Client: The target is octanoyltransferase from Actinomycetota.

Target sequence: MVDYVVTGLSANSVPYSEALQQQRAMHADVVAGRAPDTVILLEHPSVYTAGKRTEPDERPTDGTPVIDVDRGGKITWHGPGQLVGYPILHLSEPIDVVGYVRRLESILIDVLAELGVTGERVDGRSGVWIRGVQRDEKIAAIGIRVAEGVTMHGFALNCSNTFEAYDAIVACGIRDAGITSISRVLGRTVTPKDVVPLIVARFDREFDTERETAA

Starting minibinder sequence: GEDRERDYYVTIQARDLDGNPVAPVTFRVTATSPEALRSEFPFFLAPAFGAPLEDVRAAVEAAIAQ

Structure prediction before any mutation:
Amino acid sequence: MVDYVVTGLSANSVPYSEALQQQRAMHADVVAGRAPDTVILLEHPSVYTAGKRTEPDERPTDGTPVIDVDRGGKITWHGPGQLVGYPILHLSEPIDVVGYVRRLESILIDVLAELGVTGERVDGRSGVWIRGVQRDEKIAAIGIRVAEGVTMHGFALNCSNTFEAYDAIVACGIRDAGITSISRVLGRTVTPKDVVPLIVARFDREFDTERETAA
Amino acid sequence: GEDRERDYYVTIQARDLDGNPVAPVTFRVTATSPEALRSEFPFFLAPAFGAPLEDVRAAVEAAIAQ
Repeated sequence: MVDYVVTGLSANSVPYSEALQQQRAMHADVVAGRAPDTVILLEHPSVYTAGKRTEPDERPTDGTPVIDVDRGGKITWHGPGQLVGYPILHLSEPIDVVGYVRRLESILIDVLAELGVTGERVDGRSGVWIRGVQRDEKIAAIGIRVAEGVTMHGFALNCSNTFEAYDAIVACGIRDAGITSISRVLGRTVTPKDVVPLIVARFDREFDTERETAA
Repeated sequence: GEDRERDYYVTIQARDLDGNPVAPVTFRVTATSPEALRSEFPFFLAPAFGAPLEDVRAAVEAAIAQ
């Protein structure tokens, strides 16, 4: 059974460093068997985070602050209107990290399909994309860490956020791809709060079933 | 295609979130060739596990040799 912590949506968004402390505390509890597998769902105030694969020329050059973080992936942005999910889940050995990322992608693709948005995987790129004629546009980013068989970090799904902050990142390192959101694709506002129930239902289907069969 | 996917089982020194060593962990990685496994997956796996890149590369070579 997976628990869900929904916090910091809309005006009460959770500062990134506070959420990182929450993740580390939950991770320790899940490793120790004090808490069940848990997914934290939230929004952050505007912040740039740089994963371990970030190249020096991908960082902002104008003095914009960036938090270096202990996950895979490159530089990204979080901010109001973006749904962030931090699954803190046991993975059975042998751990299939690539398979876990693909399961996150499938959940996001299925949620998008329920909303009328066709999201896809793109070979060689993590995350979920909207295929375009001239360029693909990322709609969700994925970056993870696994420690002691339990995951940290997770995904960021663009719902109703604007794109000005992404323009700085695109100028700093993401040169051949665009960015979009559920709201931009649909031409109407769809917020993180609107999307949470769909995420929960798909996580239940994906991880409760897998855990039951693995017992 | 002439390539086909195979599963590789890569064993590394695992670490907790503070970087302390814990019991080794085995990861399953699917790749279409040993070359694909060498080129991409250490770069992906090392940050995902918090492990030094060279340790992951050595573990990948050991897995290919099996």

Consultant: All the structures and outcomes we discuss are computed predictions, plausible but unverified by measurement.

Client: Binder loop residue D16 rests against the target's E148, a like charge. Tell me what D16H does to predicted affinity.

Consultant: Lowers it sharply. The variant has no reliable bound position, so contacts cannot explain why.

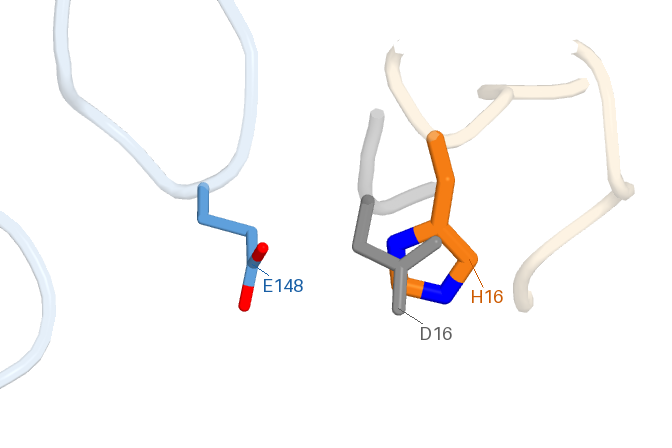
D16H beside target E148, with the old side chain gray, the new one orange and target residues blue. Dashes in these pictures mark polar contacts in a single prediction; the text goes by what most predictions agree on, which may be fewer bonds.

Client: Is D16K, which puts a positive charge by that same target glutamate, predicted to strengthen or weaken binding?

Consultant: Predicted to weaken it. The binder's placement is again uncertain, and simply pairing opposite charges here seems insufficient.

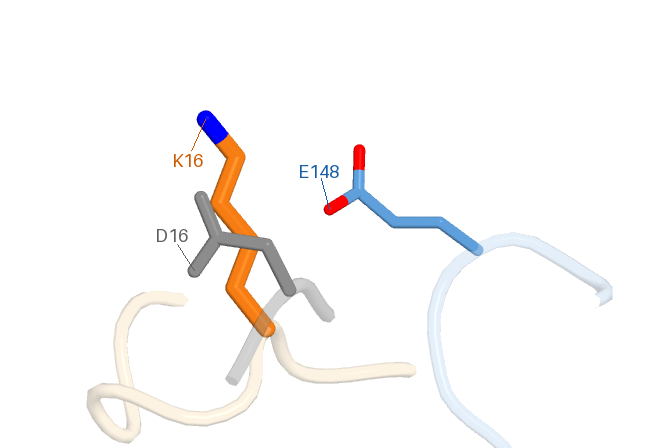
D16K beside target E148.

Client: Binder loop residue V22 grazes target E148. Does the V22R variant still hold onto the target as well as before?

Consultant: No, it is predicted to hold on less well. No dependable complex emerges to show why, and the starting design remains the best so far.

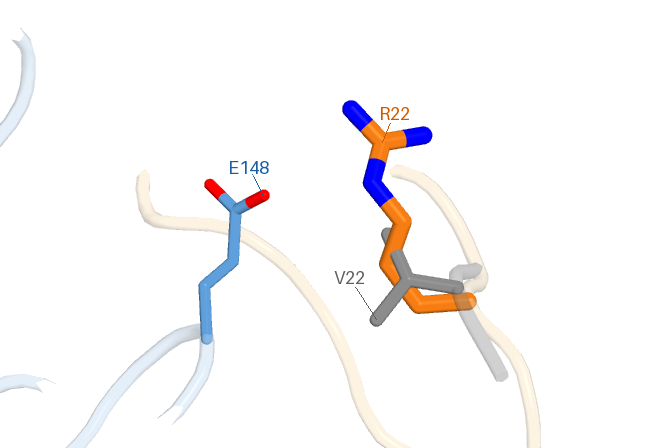
V22R near target E148.

Client: F43, in the binder's first helix, lies against target R53 and makes a backbone hydrogen bond with it. Does F43E make this binder stickier?

Consultant: Yes, stickier in the prediction, so it is carried forward. The glutamate only brushes R53, but an acid probably suits that positive neighbor. Elsewhere, binder T26 gains a hydrogen bond to target E93, while binder P47 and F49 reach target R53 and I95, respectively.

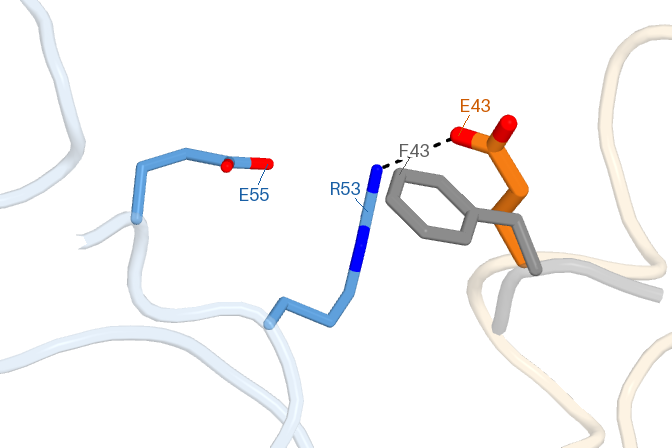
F43E with target R53 and E55.

Client: In that helix, L45 touches target V97. Tell me what L45G does to affinity.

Consultant: Predicted affinity falls steeply. Glycine keeps no lasting contact, and the new links to target E93 and I95 disappear, although backbone hydrogen bonds form to target R145. Glycine likely both removes hydrophobic packing and loosens the helix.

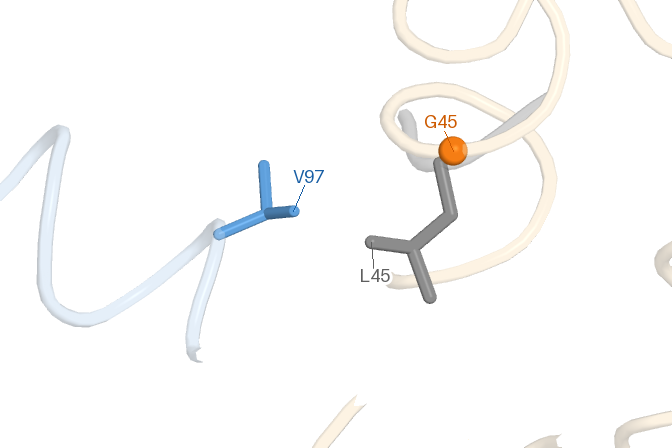
L45G beside target V97.

Client: Binder loop residue D18 forms a salt bridge with target R24. Is D18P predicted to strengthen or weaken binding?

Consultant: Predicted to weaken it. The bridge goes, as do binder L17's contact with R24 and binder T26's bond to target E93. The charge pair probably anchors this loop.

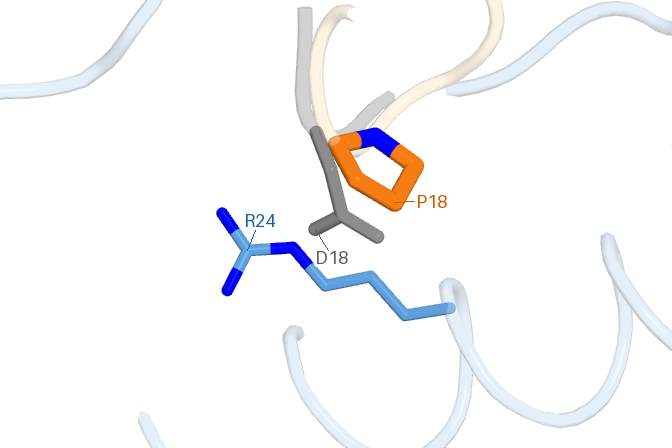
D18P beside target R24.

Client: R28, on the binder's second strand, touches target P94, pairs backbones with I95 and forms a salt bridge with D96. Does the R28K variant hold on as well?

Consultant: Yes, and even better by prediction, making it the best design so far. Lysine keeps the backbone bond and the packing against P94 and D96 but loses the salt bridge, so the contacts leave the gain unexplained.

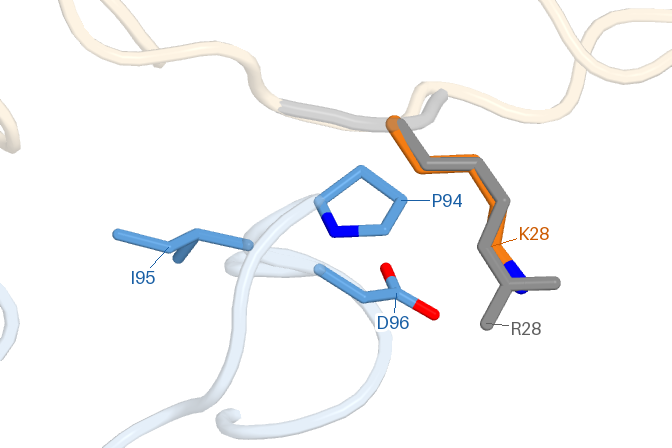
R28K with target P94, I95 and D96.

Client: Binder D16 still sits against target E148. Does D16Y make the binder stickier?

Consultant: No, it is predicted to be far less sticky. Tyrosine touches E148 and adds a backbone hydrogen bond to target R145, but binder L17 and D18 both lose target R24. Since histidine and lysine also fare worse, aspartate may help shape the loop.

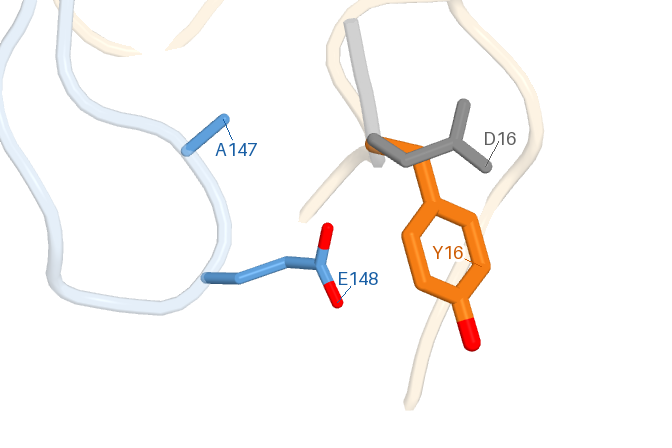
D16Y with target A147 and E148.

Client: F27, on the binder's second strand, leans on target I95. Tell me what F27D does to affinity.

Consultant: Lowers it greatly, according to the prediction. No trustworthy bound arrangement results, but a charge is plausibly costly beside this hydrophobic residue.

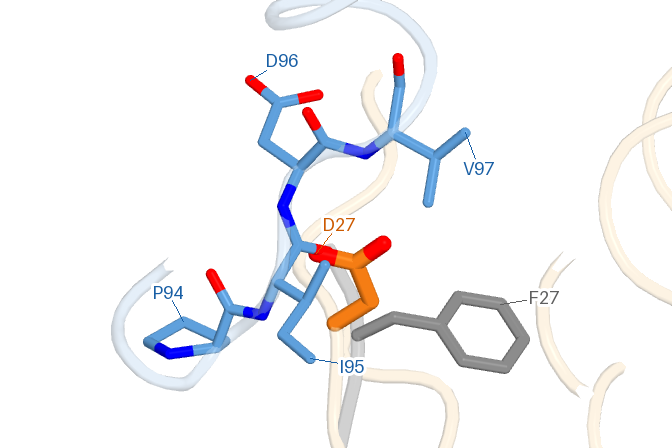
F27D laid onto the earlier design's pose, with target P94, I95, D96 and V97.

Client: Y9, on the binder's first strand, contacts target P94. Is Y9Q predicted to strengthen or weaken binding?

Consultant: Predicted to weaken it. Glutamine still reaches P94, but an aromatic face probably fits the proline ring better than a flexible amide does.

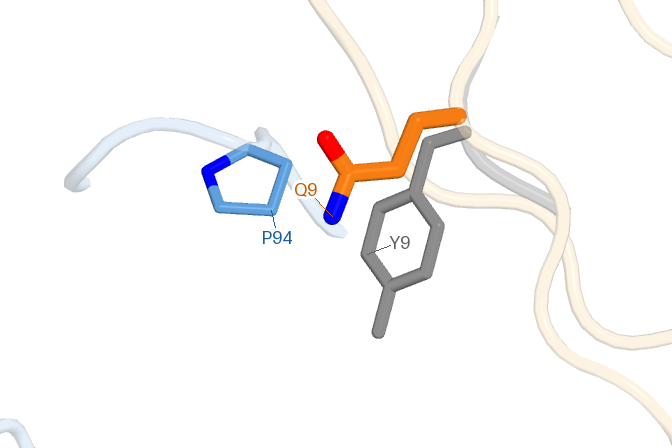
Y9Q beside target P94.

Client: Binder G50, in the loop after the first helix, just skims target R145. Does the G50P variant hold on as well?

Consultant: No, its predicted hold is much poorer, with no convincing placement on the target. Proline may forbid a backbone shape that glycine allows.

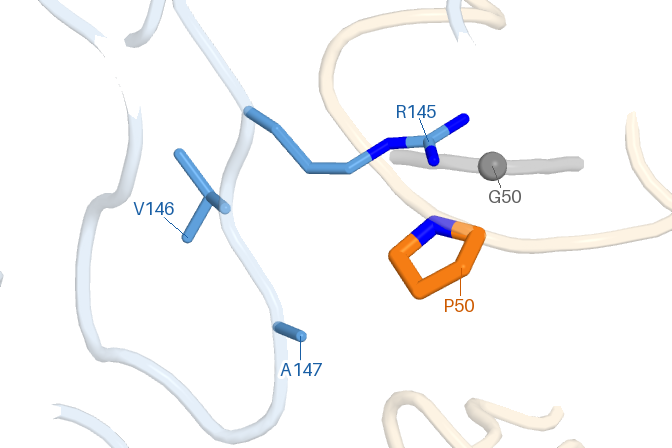
G50P with target R145, V146 and A147.

Client: A48, in the binder's first helix, shares a backbone hydrogen bond with target V146. Does A48D make the binder stickier?

Consultant: No, far less sticky as modelled. The bond survives, but binder F44 loses target V97 and V98, and binder L17 loses target R145. A larger, charged group probably fits poorly here.

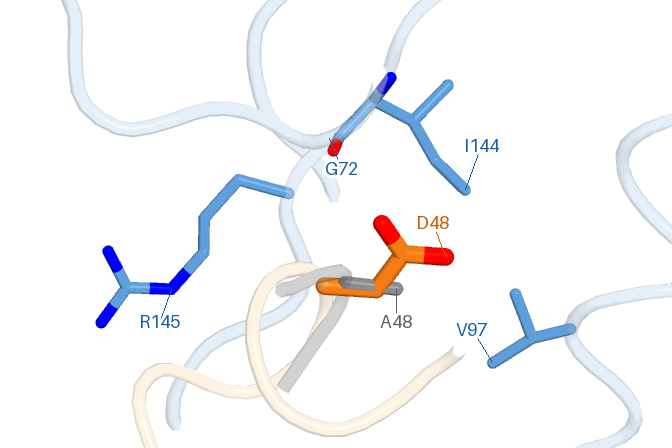
A48D with target G72, V97, I144 and R145.

Client: Tell me what A48Y, at that same backbone contact, does to affinity.

Consultant: Lowers predicted affinity sharply. Tyrosine keeps the bond and reaches target G72, V97 and I144, yet binder F41 loses target V98, and binder F44 loses V97 and V98. Both substitutions suggest that the helix needs a small residue here to seat properly.

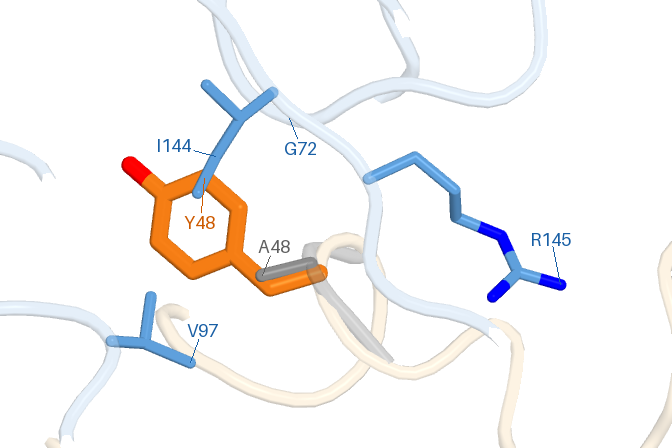
A48Y with target G72, V97, I144 and R145.

Client: Next door, binder P47 rests on target K52, R53 and G72. Is P47D predicted to strengthen or weaken binding?

Consultant: Predicted to strengthen it, and this becomes the best design so far. Aspartate gives up K52, keeps the other contacts and forms a salt bridge with R53, against which binder E43 now also settles. Charge complementarity is the likely reason.

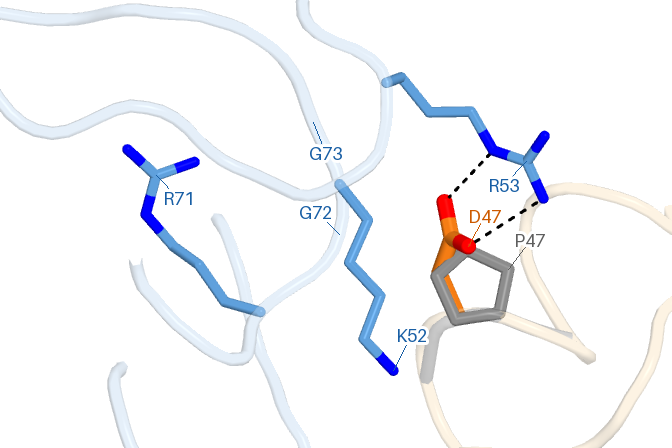
P47D with target K52, R53, R71, G72 and G73.

Client: Binder loop residue P24 has only marginal contact with target E93. Does the P24K variant hold on as well?

Consultant: Yes, about as well in the prediction, so it is not carried forward. Binder D16 gains a backbone hydrogen bond to target R145, but the lysine hardly reaches E93 and is probably too peripheral to matter.

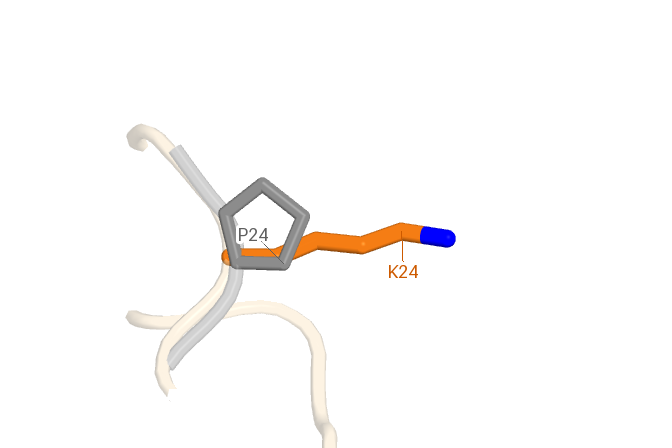
P24K, with no target residue close enough to draw.

Client: F44, in the binder's first helix, nestles against target V97, V98 and V101. Does F44V make the binder stickier?

Consultant: No, it is expected to be much less sticky. Valine makes no stable contact, though binder L45 and A48 now touch V97. It seems too short to cover this hydrophobic patch.

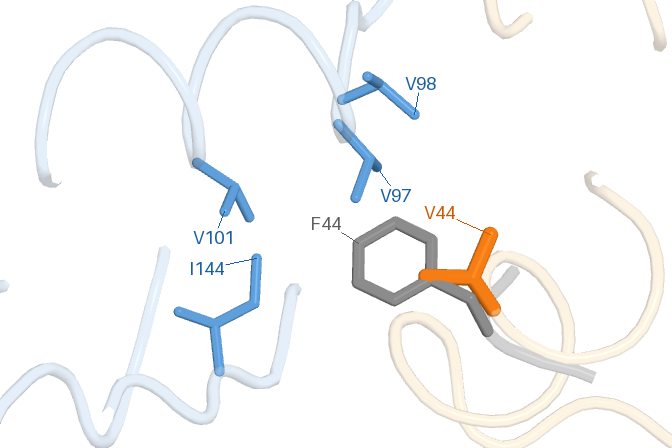
F44V with target V97, V98, V101 and I144.

Client: Binder E43 lies against target R53. Tell me what E43D does to affinity.

Consultant: Leaves predicted affinity about unchanged, so glutamate stays. Aspartate forms a salt bridge with R53 while binder D47 loses its packing there, perhaps an even trade.

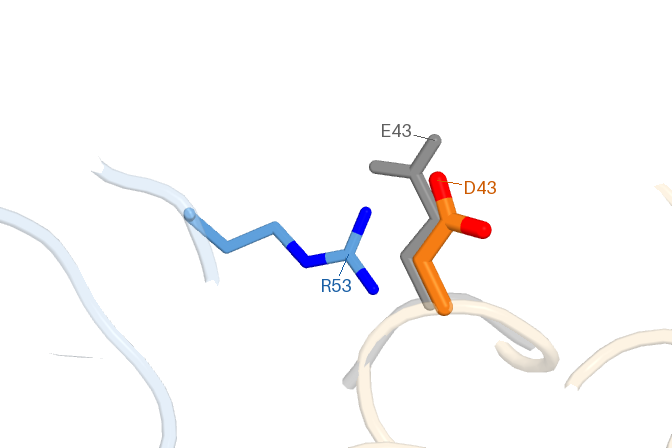
E43D beside target R53.

Client: Binder F27 still leans on target I95. Is F27V predicted to strengthen or weaken binding?

Consultant: Predicted to strengthen it, so it is kept. Valine only lightly touches target I95 and V97, but backbone hydrogen bonds appear from binder R15 and D16 to target R145, and from binder L17 to target R24. Unlike aspartate, valine is hydrophobic and favors strands, and its compactness may let the loop settle closer.

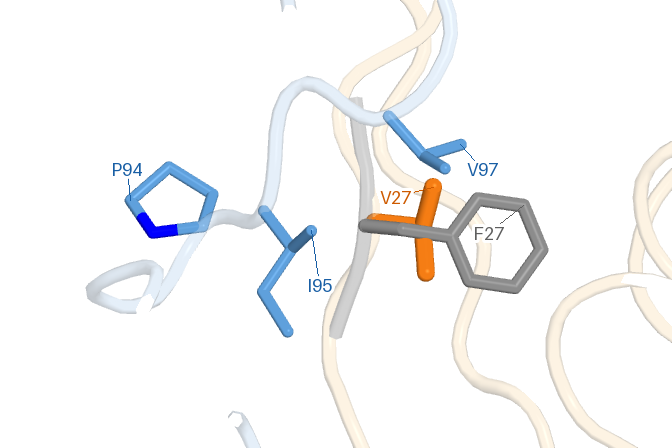
F27V with target P94, I95 and V97.

Client: Which design is best overall?

Consultant: The F27V/R28K/F43E/P47D variant, predicted to bind far better than the start.

Its sequence: GEDRERDYYVTIQARDLDGNPVAPVTVKVTATSPEALRSEFPEFLADAFGAPLEDVRAAVEAAIAQ

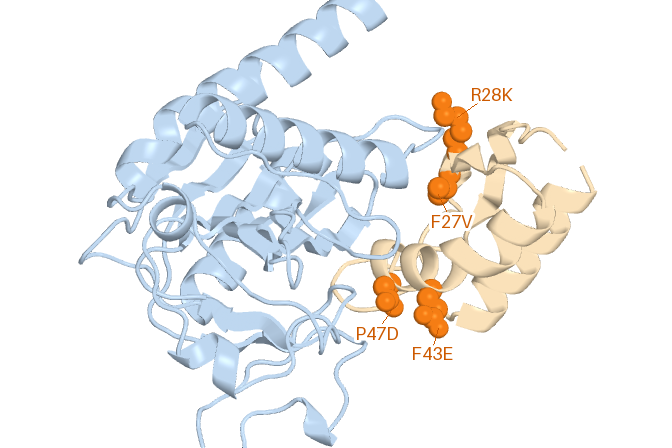
The final complex, with the target pale blue, the binder pale orange and side chains that differ from the start as orange spheres.

Client: What does this target want from a binder?

Consultant: The predictions favor three cooperating regions. In the binder's first helix, they favor a large hydrophobic F44 against target V97, V98 and V101, leucine retained at 45, and a small A48 pairing backbones with target V146. Acids at binder positions 43 and 47 suit target R53, with either acid serving at 43.

On the binder's strands, they favor T26 and K28 pairing backbones with target I95, a compact hydrophobic residue at 27, and aromatic Y9 against target P94. In the binder's loop, they favor keeping D16, nonpolar L17 against target H27, A147 and M152, and acidic D18 bridging to target R24.

They argue against giving the binder an acid at 27, a short side chain at 44, glycine at 45, bulk or charge at 48, or proline at 18 or 50. They also caution against replacing D16 merely because a like charge sits nearby.